Side-chain swaps in a nanobody designed against a DUF3906 domain-containing protein

The nanobody covered a surface of helix, strand and loop on its target, a DUF3906 domain-containing protein from Bacillota. All structures and binding effects described here were model predictions and should not be taken as experimental findings.

Target sequence: MQWQEVRSIYPDQYVLLEILDSHTEDNIQFVDEVALVRAIQDPDEATKELLKCKNNNIVYHTGQEKISIELRKKPLYRSR

Starting nanobody: QVQLVESVGGLVQPGDSLRLSCAASGPRSLYPNMAWFRQVPGKEREFVSHILYGGAALYADSVEGRFTISRDSAKRTVYLQMNTLAPEDTAAYYCAADSNGYRFDRDEEDFDSWGQGTLVTVSS

Modelled complex:
């Protein structure tokens, strides 16, 4: 699915996604295609899911026009 | 560049509450995520709380249950409600912002913009 399709179906809420296709420009990953895993209506549940996410899974809010991820040199770790 | 301005802090008694605010100015799309840090003189700046676009929030263990972060997206303002204050909460409190909307960040190096800081003193 395209991000704008997800936003249309699940407006103004968190969603758990799998990134299927993306491209990188100037150290920013732009997400082009996703699989919807599930919607998350409760921000507290979104926090729990955010702390679990690894690899190609992300939690994102559909109020945001684009999914852009700034790539850093550090590995993506969850600090305690 | 986003500019961040914290409210005036204060001197309070143990057990008191205080609410800090941080107003953001500049391009609205740059920094959707806001955080609070604090620093006791002579120590490293430490994480307090982070709020993401949409309201998901994370707290340091030392403040969870006592502090609440919230935001007003229309005003581009983040708040820190500090309840049950104790002398160990005495610090300079700093507002911070970043552009990473997909994860929580806890290290000061992960944040792009900072306020000037505001002093909160809890008497002993």
């Amino acid at each position: 699915m395209q991000w704008q399709e997800v936003r249309s179906i699940y407006p103004d809420q968190y969603v758990l996604l799998e990134i299927l296709d993306s491209h990188t420009e100037d150290n920013i990953q732009f997400v082009d295609e996703v699989a919807l895993v599930r919607a998350i209506q409760d921000p507290d549940e979104a926090t729990k899911e955010l702390l679990k996410c690894k690899n190609n899974n992300i939690v994102y809010h559909t109020g945001q026009e684009k999914i852009s991820i700034e790539l850093r040199k550090k590995p993506l770790y969850r600090s305690r | 560049q986003v500019q961040l301005v914290e409210s005036v802090g204060g001197l309070v008694q143990p057990g008191d509450s205080l609410r800090l605010s941080c107003a953001a100015s500049g391009p609205r799309s740059l920094y959707p995520n806001m955080a609070w840090f604090r620093q006791v003189p002579g120590k490293e700046r430490e994480f307090v709380s982070h709020i993401l676009y949409g309201g998901a929030a994370l707290y340091a263990d030392s403040v969870e249950g006592r502090f609440t972060i919230s935001r007003d997206s229309a005003k581009r303002t983040v708040y820190l409600q500090m309840n049950t204050l104790a002398p160990e909460d005495t610090a300079a409190y700093y507002c911070a912002a970043d552009s990473n909307g997909y994860r929580f960040d806890r290290d000061e190096e992960d944040f792009d913009s900072w306020g000037q800081g505001t002093l909160v003193t809890v008497s002993s």

Residues were numbered sequentially along each chain, without an antibody numbering scheme. In the starting design, the binder's CDR2 loop lay against target Tyr14, Thr47, Leu50, Leu51, His61, Gly63 and Gln64. CDR3 shared Thr47 and Leu50 and extended to target Tyr60, Ile69, Glu70 and Arg72. Every swap was made in the binder, on the running best, which was initially the starting design.

1. The first mutant changed tyrosine 53 to glutamine, tyrosine 102 to methionine and arginine 106 to threonine. Tyr53 had made a backbone hydrogen bond to target Tyr14 and rested on His61, Gly63 and Gln64. Tyr102 had lain on target Tyr60 and Ile69, and Arg106 had grazed the target's C-terminus. The binder bearing these swaps was predicted to underperform the running best by a wide margin. It had no reliable placement on the target, leaving the cause open.

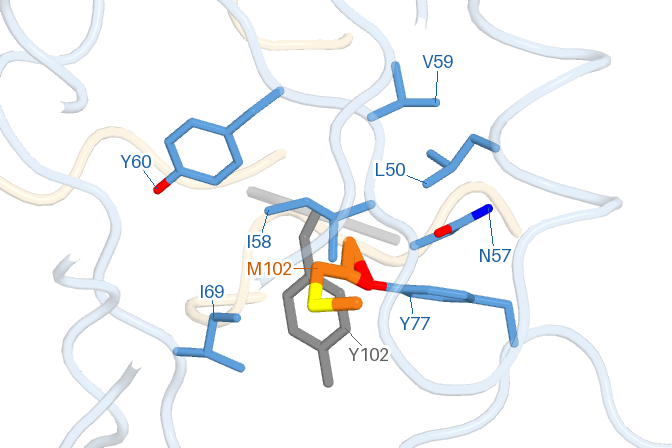
Tyrosine 102 to methionine near target Tyr60 and Ile69, with the old side chain gray, the new one orange and target residues blue. Each close-up shows one of several predicted models, with close polar atoms joined by dashes; a bond that most other predictions lack is treated as absent in the text.

2. Tyrosine 102 to methionine and arginine 106 to threonine were combined with aspartate 112 to tyrosine. Asp112 had sat near the like-charged target Glu70. For this mutant, the modelled interface bound better, and all three swaps were carried forward. Met102 settled on target Tyr14, Val59 and Tyr60, while Thr106 and Tyr112 made no lasting contact. Binder Arg103 gained a hydrogen bond to the backbone of target Glu70, and binder Leu52 eased off target Leu50. A flexible hydrophobic side chain and relief of charge repulsion may both have helped. The comparison also cast suspicion on Gln53 in the first mutant.

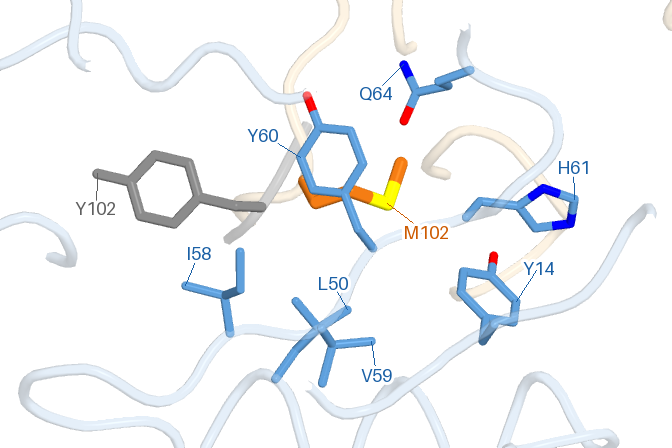
Tyrosine 102 to methionine among target Tyr14, Val59 and Tyr60.

3. Tyrosine 53, resting on target His61, Gly63 and Gln64, was changed to threonine, and glutamate 109, in a salt bridge with target Lys74, to valine. The predicted binding call was a loss. Thr53 kept the backbone bond to target Tyr14 but packed only against His61. Val109 made no stable contact, and binder Met102 left target Tyr14. Either the shorter side chain at 53 or the missing charge pair could have been responsible.

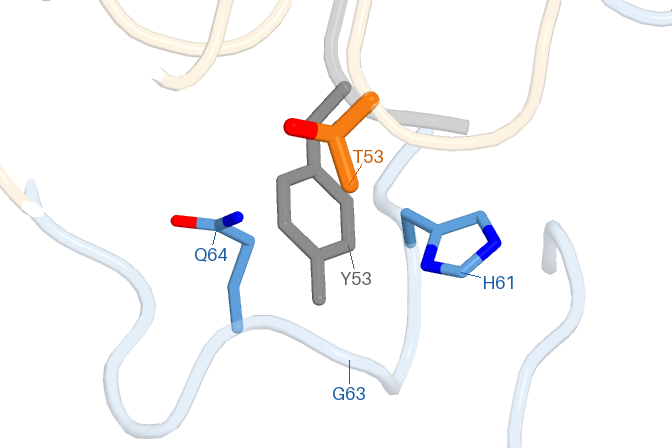
Tyrosine 53 to threonine beside target His61, Gly63 and Gln64.

4. The swaps were leucine 52 to phenylalanine, aspartate 107 to glutamine and aspartate 110 to glycine. Leu52 had brushed target Tyr14 and Leu50, Asp107 had been free of the target, and Asp110 had paired with target Arg72. Binding was expected to be much weaker than the running best's. Phe52 packed on target Leu50, Gln107 stayed free and Gly110 only grazed target Arg72. The binder shifted, gaining backbone bonds to target Gly63 and Glu70 while its Ala57 and Phe104 released target Thr47. The new contacts apparently did not make up for those surrendered.

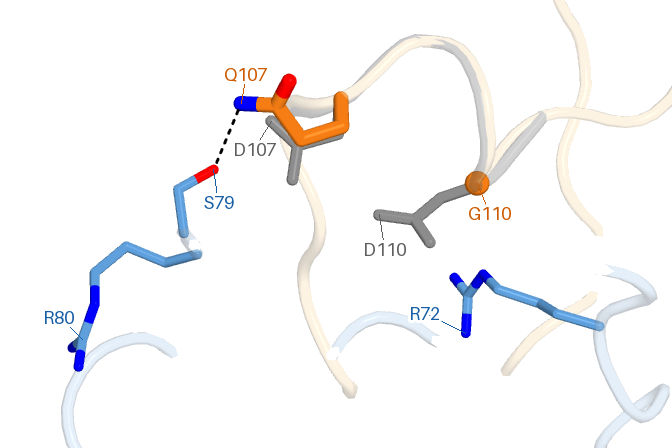
Aspartate 107 to glutamine and aspartate 110 to glycine near target Arg72, Ser79 and Arg80, with the old binder overlaid on the new pose.

5. Serine 99, which had no regular target contact, was changed to asparagine, and aspartate 105, in a salt bridge with target Arg72, to glutamate. The binder bearing this pair was predicted to outperform the running best and replaced it. Asn99 remained off the target, Glu105 kept the salt bridge, and binder Met102 gained contact with target Gln64. The longer acid may have reached the arginine more easily, although neither swap was tested alone.

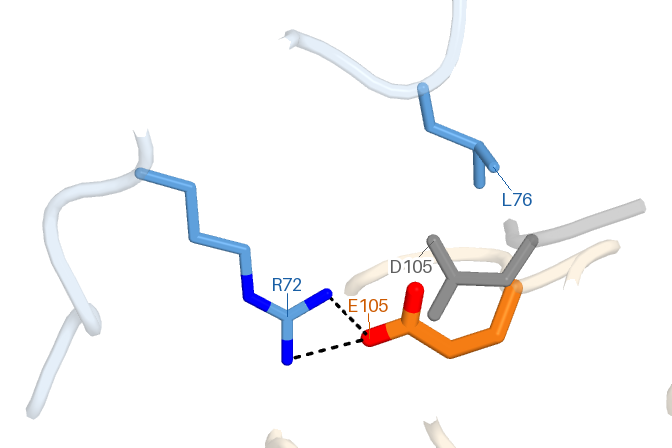
Aspartate 105 to glutamate near target Arg72 and Leu76.

6. This mutant changed glycine 55 to phenylalanine, arginine 103 to histidine and glutamate 109 to asparagine. The Gly55 backbone had bonded to target Tyr14. Arg103 had bonded to the backbone of target Glu70 and lain against Arg72 despite their like charges, while Glu109 was by then out of contact. The modelled interface bound far worse, and no dependable pose emerged. A ring at 55 may have crowded the target, or histidine may have lacked arginine's reach.

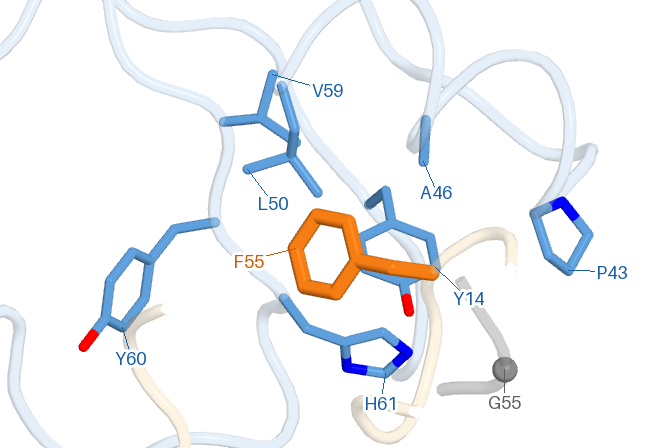
Glycine 55 to phenylalanine near target Tyr14, Pro43 and Ala46, overlaid on the earlier pose.

7. The swaps were leucine 52 to valine, glycine 54 to threonine and glutamate 109 to tyrosine. Leu52 had brushed target Tyr14 and Leu50, Gly54 had skimmed target Tyr14, Pro43 and His61, and Glu109 had been free. The predicted binding call was a large loss. The binder's position became uncertain. One possibility was that branched threonine disfavored a loop shape available to glycine.

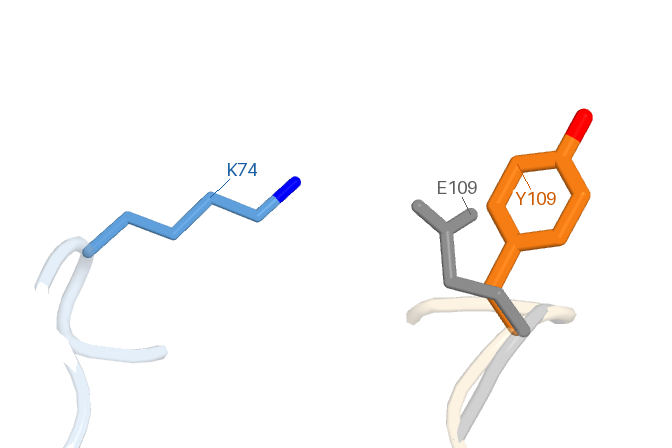
Glutamate 109 to tyrosine near target Lys74, overlaid on the earlier pose.

8. Glycine 55, bonded through its backbone to target Tyr14, was changed to glutamine, and asparagine 100, lightly touching target Glu70 and Arg72, to aspartate. Binding was expected to be on par with the running best's, and the pair was not kept. Gln55 preserved the bond and packed on target Pro43, while the Asp100 backbone bonded to target Gln64. Binder Met102 traded target His61 for Leu50, and binder Asp110 lost its salt bridge to target Arg72. Gains and losses may have cancelled, and position 55 evidently had room for a flexible side chain.

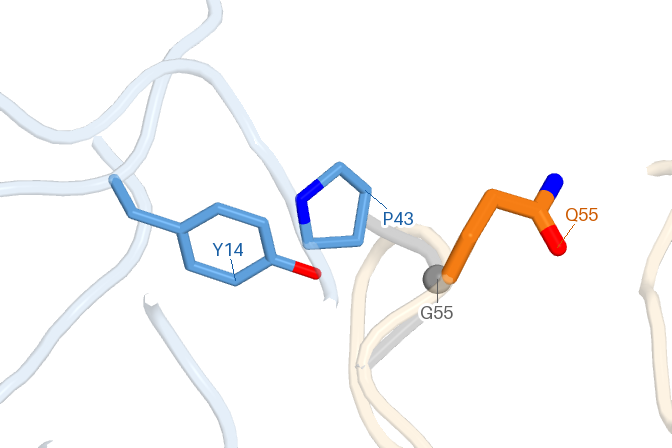
Glycine 55 to glutamine beside target Tyr14 and Pro43.

9. Leucine 52, tyrosine 53 and glycine 54 were each changed to arginine. Together they had faced target Tyr14, Pro43, Leu50, His61, Gly63 and Gln64, with Tyr53 supplying the firm contacts. The binder bearing these swaps was predicted to fall far short of the running best and could not be placed reliably. A run of long, positive side chains probably suited this largely uncharged patch poorly.

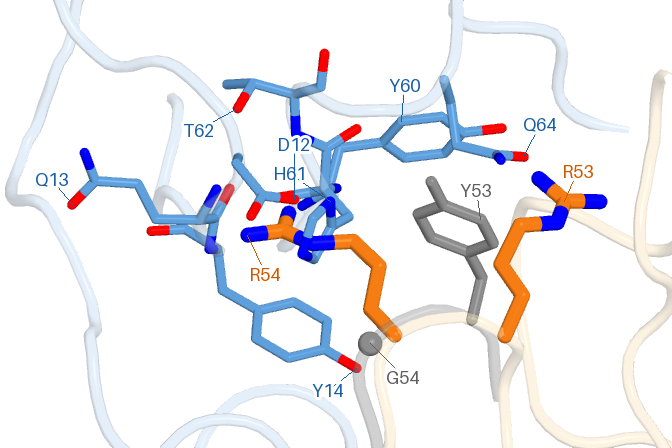
Tyrosine 53 to arginine and glycine 54 to arginine near target Tyr14, His61 and Gln64, overlaid on the earlier pose.

10. Alanine 57, whose backbone had bonded to target Thr47, was changed to glutamate, and glycine 101, which had grazed target Tyr60, to proline. For this mutant, the modelled interface bound much worse, with no well-defined arrangement. Proline restricts the backbone and may have distorted CDR3 just ahead of binder Met102, though a new charge beside the target helix was also a candidate.

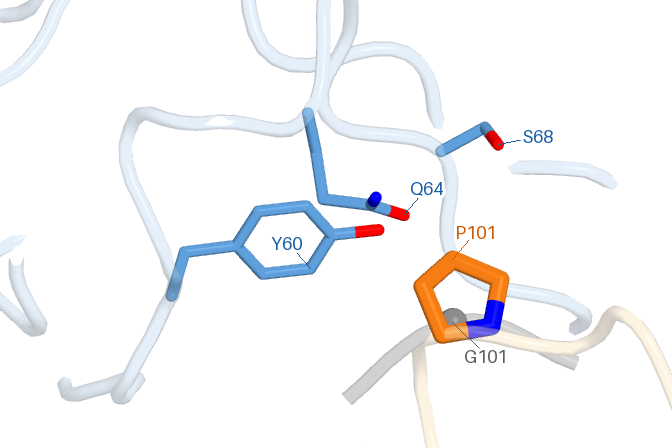
Glycine 101 to proline near target Tyr60, Gln64 and Ser68, overlaid on the earlier pose.

11. The swaps were tyrosine 53 to phenylalanine, arginine 103 to serine and aspartate 107 to leucine. Tyr53 had covered target His61, Gly63 and Gln64, Arg103 had engaged target Glu70 and Arg72, and Asp107 had been free. The predicted binding call was a heavy loss, and no trustworthy pose was found. Phenylalanine removed only a hydroxyl, so the drastic shortening at 103 seemed the likelier cause.

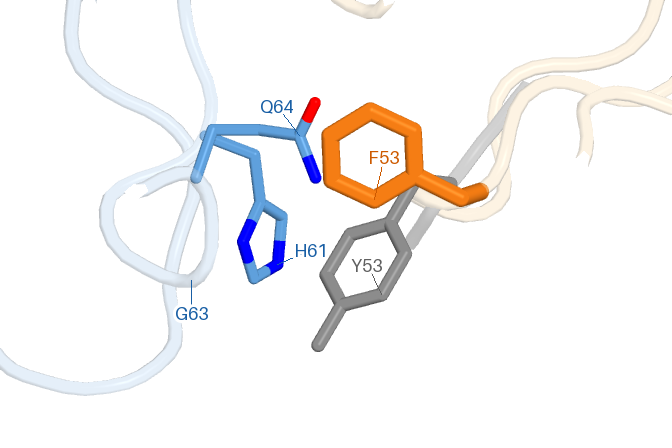
Tyrosine 53 to phenylalanine beside target His61, Gly63 and Gln64, overlaid on the earlier pose.

12. Alanine 56, which had both touched and hydrogen-bonded to target Tyr14, was changed to phenylalanine, and asparagine 100, on the fringe of target Glu70 and Arg72, to histidine. Binding was expected to be far weaker than the running best's. The mutant found no settled position. With its backbone so close to the target, position 56 probably had little room for a ring.

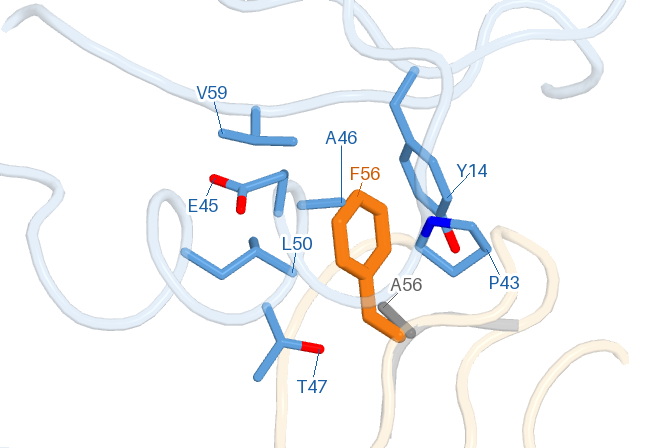
Alanine 56 to phenylalanine among target Tyr14, Ala46, Thr47 and Leu50, overlaid on the earlier pose.

13. Arginine 103 was changed to serine and aspartate 110 to glycine. Both had engaged target Arg72, and Arg103 had also bonded to the backbone of target Glu70. The binder bearing this pair was predicted to underperform the running best severely. Ser103 lost contact, Gly110 only brushed target Arg72, and binder Met102 left target Gln64, although binder Gly54 gained a backbone bond to target Tyr14. Since the Asp110 salt bridge had vanished without net cost in mutant 8, suspicion fell more on the loss of Arg103.

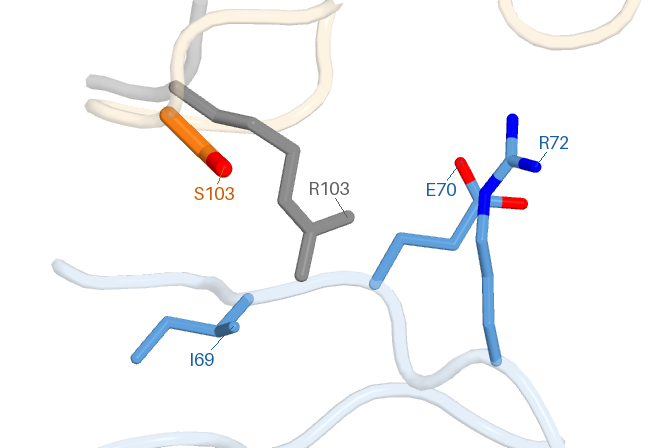
Arginine 103 to serine near target Ile69, Glu70 and Arg72.

14. Tyrosine 53, on target His61, Gly63 and Gln64, was changed to isoleucine, and leucine 58, on target Leu51, to alanine. For this mutant, the modelled interface bound far worse. Ile53 kept the tyrosine's partners, whereas Ala58 no longer reached the target. Binder Ala56 moved its packing from target Tyr14 to Thr47, and binder Met102 from target His61 and Gln64 to Leu50. The lost leucine-to-leucine contact was a plausible cause, though isoleucine may also have fitted less well.

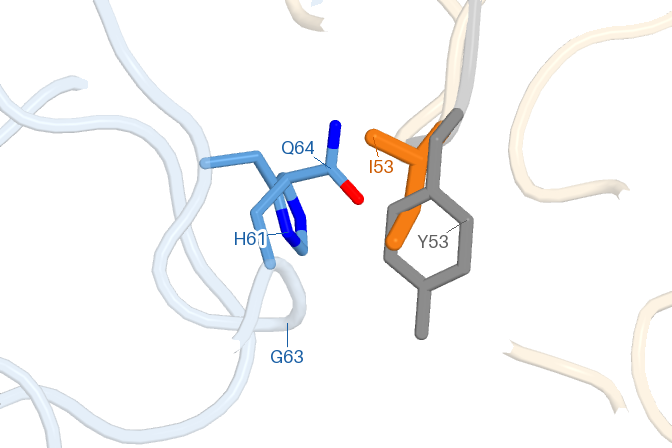
Tyrosine 53 to isoleucine beside target His61, Gly63 and Gln64.

15. The swaps were methionine 102 to phenylalanine and arginine 103 to tyrosine. Met102 had nestled among target Tyr14, Tyr60, His61 and Gln64, and Arg103 had engaged target Glu70 and Arg72. The predicted binding call was a large loss, with the complex poorly defined. Adjacent rigid rings may have been unable to follow a surface that the flexible side chains had fitted.

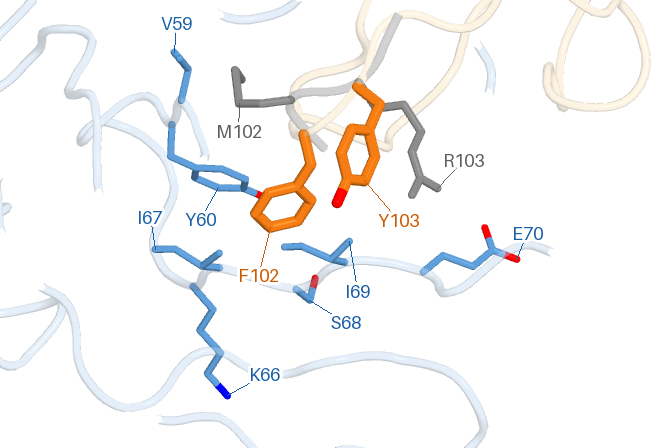
Methionine 102 to phenylalanine and arginine 103 to tyrosine near target Tyr60, Ile69 and Glu70, overlaid on the earlier pose.

16. This mutant changed glycine 55 to asparagine, arginine 103 to threonine and threonine 106 to arginine. Gly55 had bonded to target Tyr14, Arg103 had held target Glu70 and Arg72, and Thr106 had been free. Binding was expected to be much weaker than the running best's. Asn55 kept its backbone bond, but the binder shifted, leaving Thr103 and Arg106 only grazing target Leu50 and Leu51, respectively. Binder Met102 moved from target Tyr14, His61 and Gln64 to Ile58 and Ile69, suggesting that Arg103 had helped hold CDR3 in place.

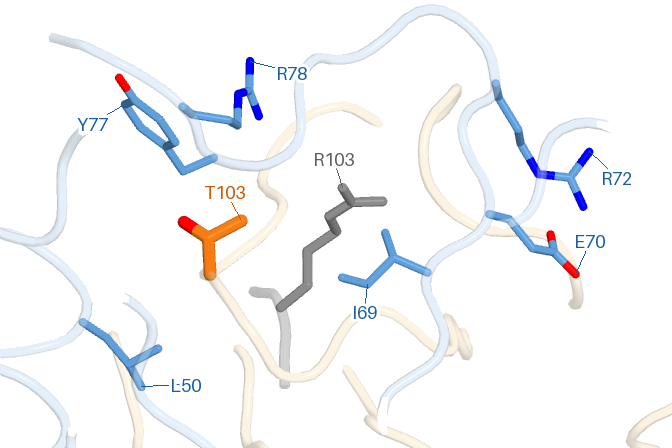
Arginine 103 to threonine near target Leu50, Glu70 and Arg72.

17. The swaps were alanine 57 to threonine, methionine 102 to phenylalanine and glutamate 105 to aspartate. Ala57 had bonded to target Thr47, Met102 had lain among target Tyr14, Tyr60, His61 and Gln64, and Glu105 had paired with target Arg72. The binder bearing them was predicted to trail the running best by far. Thr57 and Phe102 kept the same partners, but Asp105 lost the salt bridge and binder Tyr53 left target Gly63. Aspartate had served at 105 in earlier designs, so the contacts did not fully explain so large a drop.

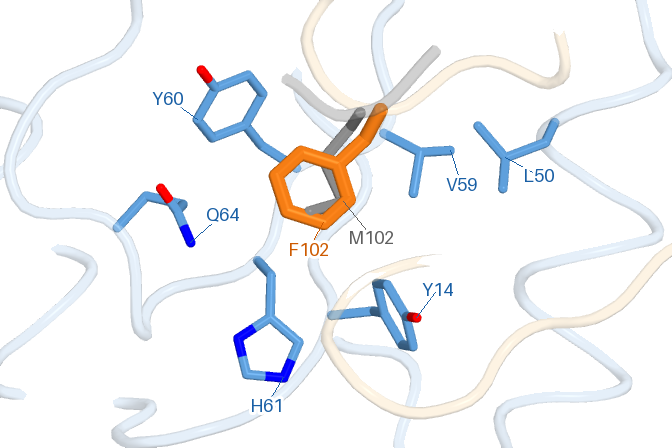
Methionine 102 to phenylalanine among target Tyr14, Tyr60, His61 and Gln64.

18. Alanine 56, against target Tyr14, was changed to glycine, and glutamate 105, paired with target Arg72, to serine. For this mutant, the modelled interface bound much worse. Gly56 kept the backbone bond to target Tyr14 but no longer packed against it, and Ser105 made no lasting contact. Binder Arg103 gained packing on target Glu70, which apparently did not offset the missing methyl group and charge pair.

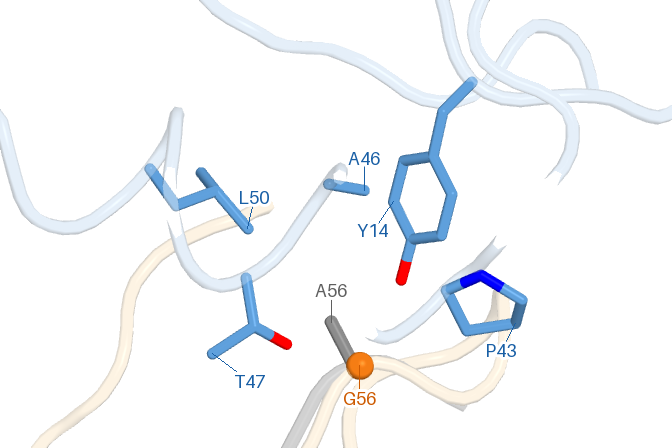
Alanine 56 to glycine near target Tyr14, Ala46 and Thr47.

19. The swaps were glycine 54 to tyrosine, alanine 56 to tyrosine and methionine 102 to tryptophan. All three original residues had touched target Tyr14, Gly54 only lightly. The predicted binding call was a large loss, and no credible pose remained. Three bulky rings converging on one target residue probably overfilled the space.

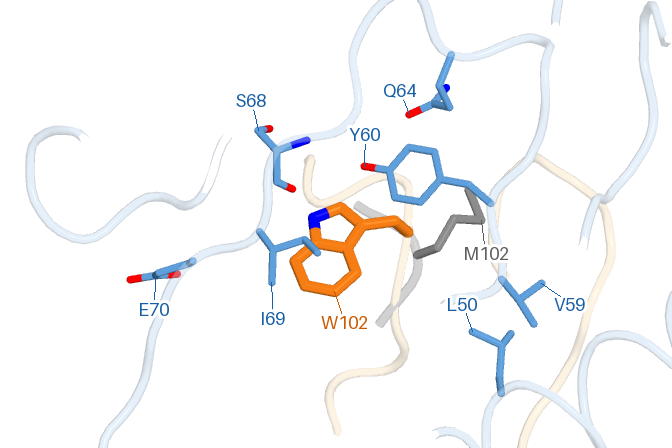
Methionine 102 to tryptophan near target Val59, Tyr60 and Gln64, overlaid on the earlier pose.

The overall best was mutant 5, which carried serine 99 to asparagine, tyrosine 102 to methionine, aspartate 105 to glutamate, arginine 106 to threonine and aspartate 112 to tyrosine. It was predicted to bind far better than the starting design, with moderate confidence in the modelled interface.

Final nanobody: QVQLVESVGGLVQPGDSLRLSCAASGPRSLYPNMAWFRQVPGKEREFVSHILYGGAALYADSVEGRFTISRDSAKRTVYLQMNTLAPEDTAAYYCAADNNGMRFETDEEDFYSWGQGTLVTVSS

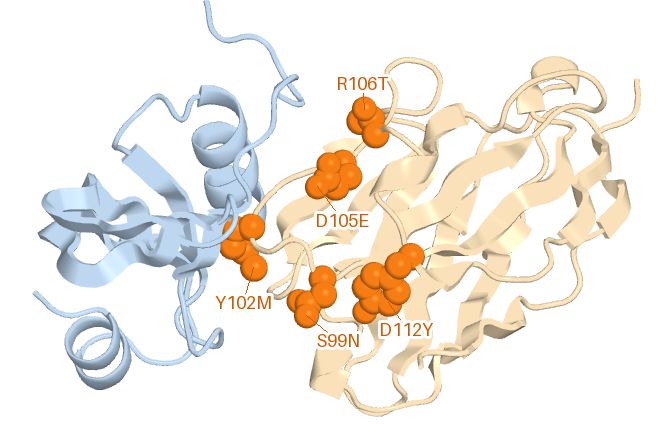
The final complex, with the target pale blue, the binder pale orange and the side chains that differ from the start as orange spheres.

Because swaps always came in groups, the preferences at single positions remained inferences. In CDR2, the predictions favored a compact loop whose backbone bonded to target Tyr14 and Thr47, with glycine at binder position 54 and alanine at 56 and 57. Position 55 tolerated glutamine as well as glycine. They also favored binder Tyr53 over target His61, Gly63 and Gln64, and hydrophobic cover of the target helix, with binder Leu58 on Leu51 and binder Phe104, which was never varied, on Thr47, Leu50 and Leu51.

In CDR3, the predictions favored a flexible methionine at 102 among target Tyr14, Tyr60, His61 and Gln64, and an arginine at 103 reaching the backbone of target Glu70. Acids at binder positions 105 and 110 paired with target Arg72, and the best design had no acid at 112 to face target Glu70. The predictions argued against rings at binder positions 54 to 56 or at 102, clustered positive charge in CDR2, removal of the acids facing target Arg72, and replacement of binder Arg103, which accompanied a large predicted loss every time.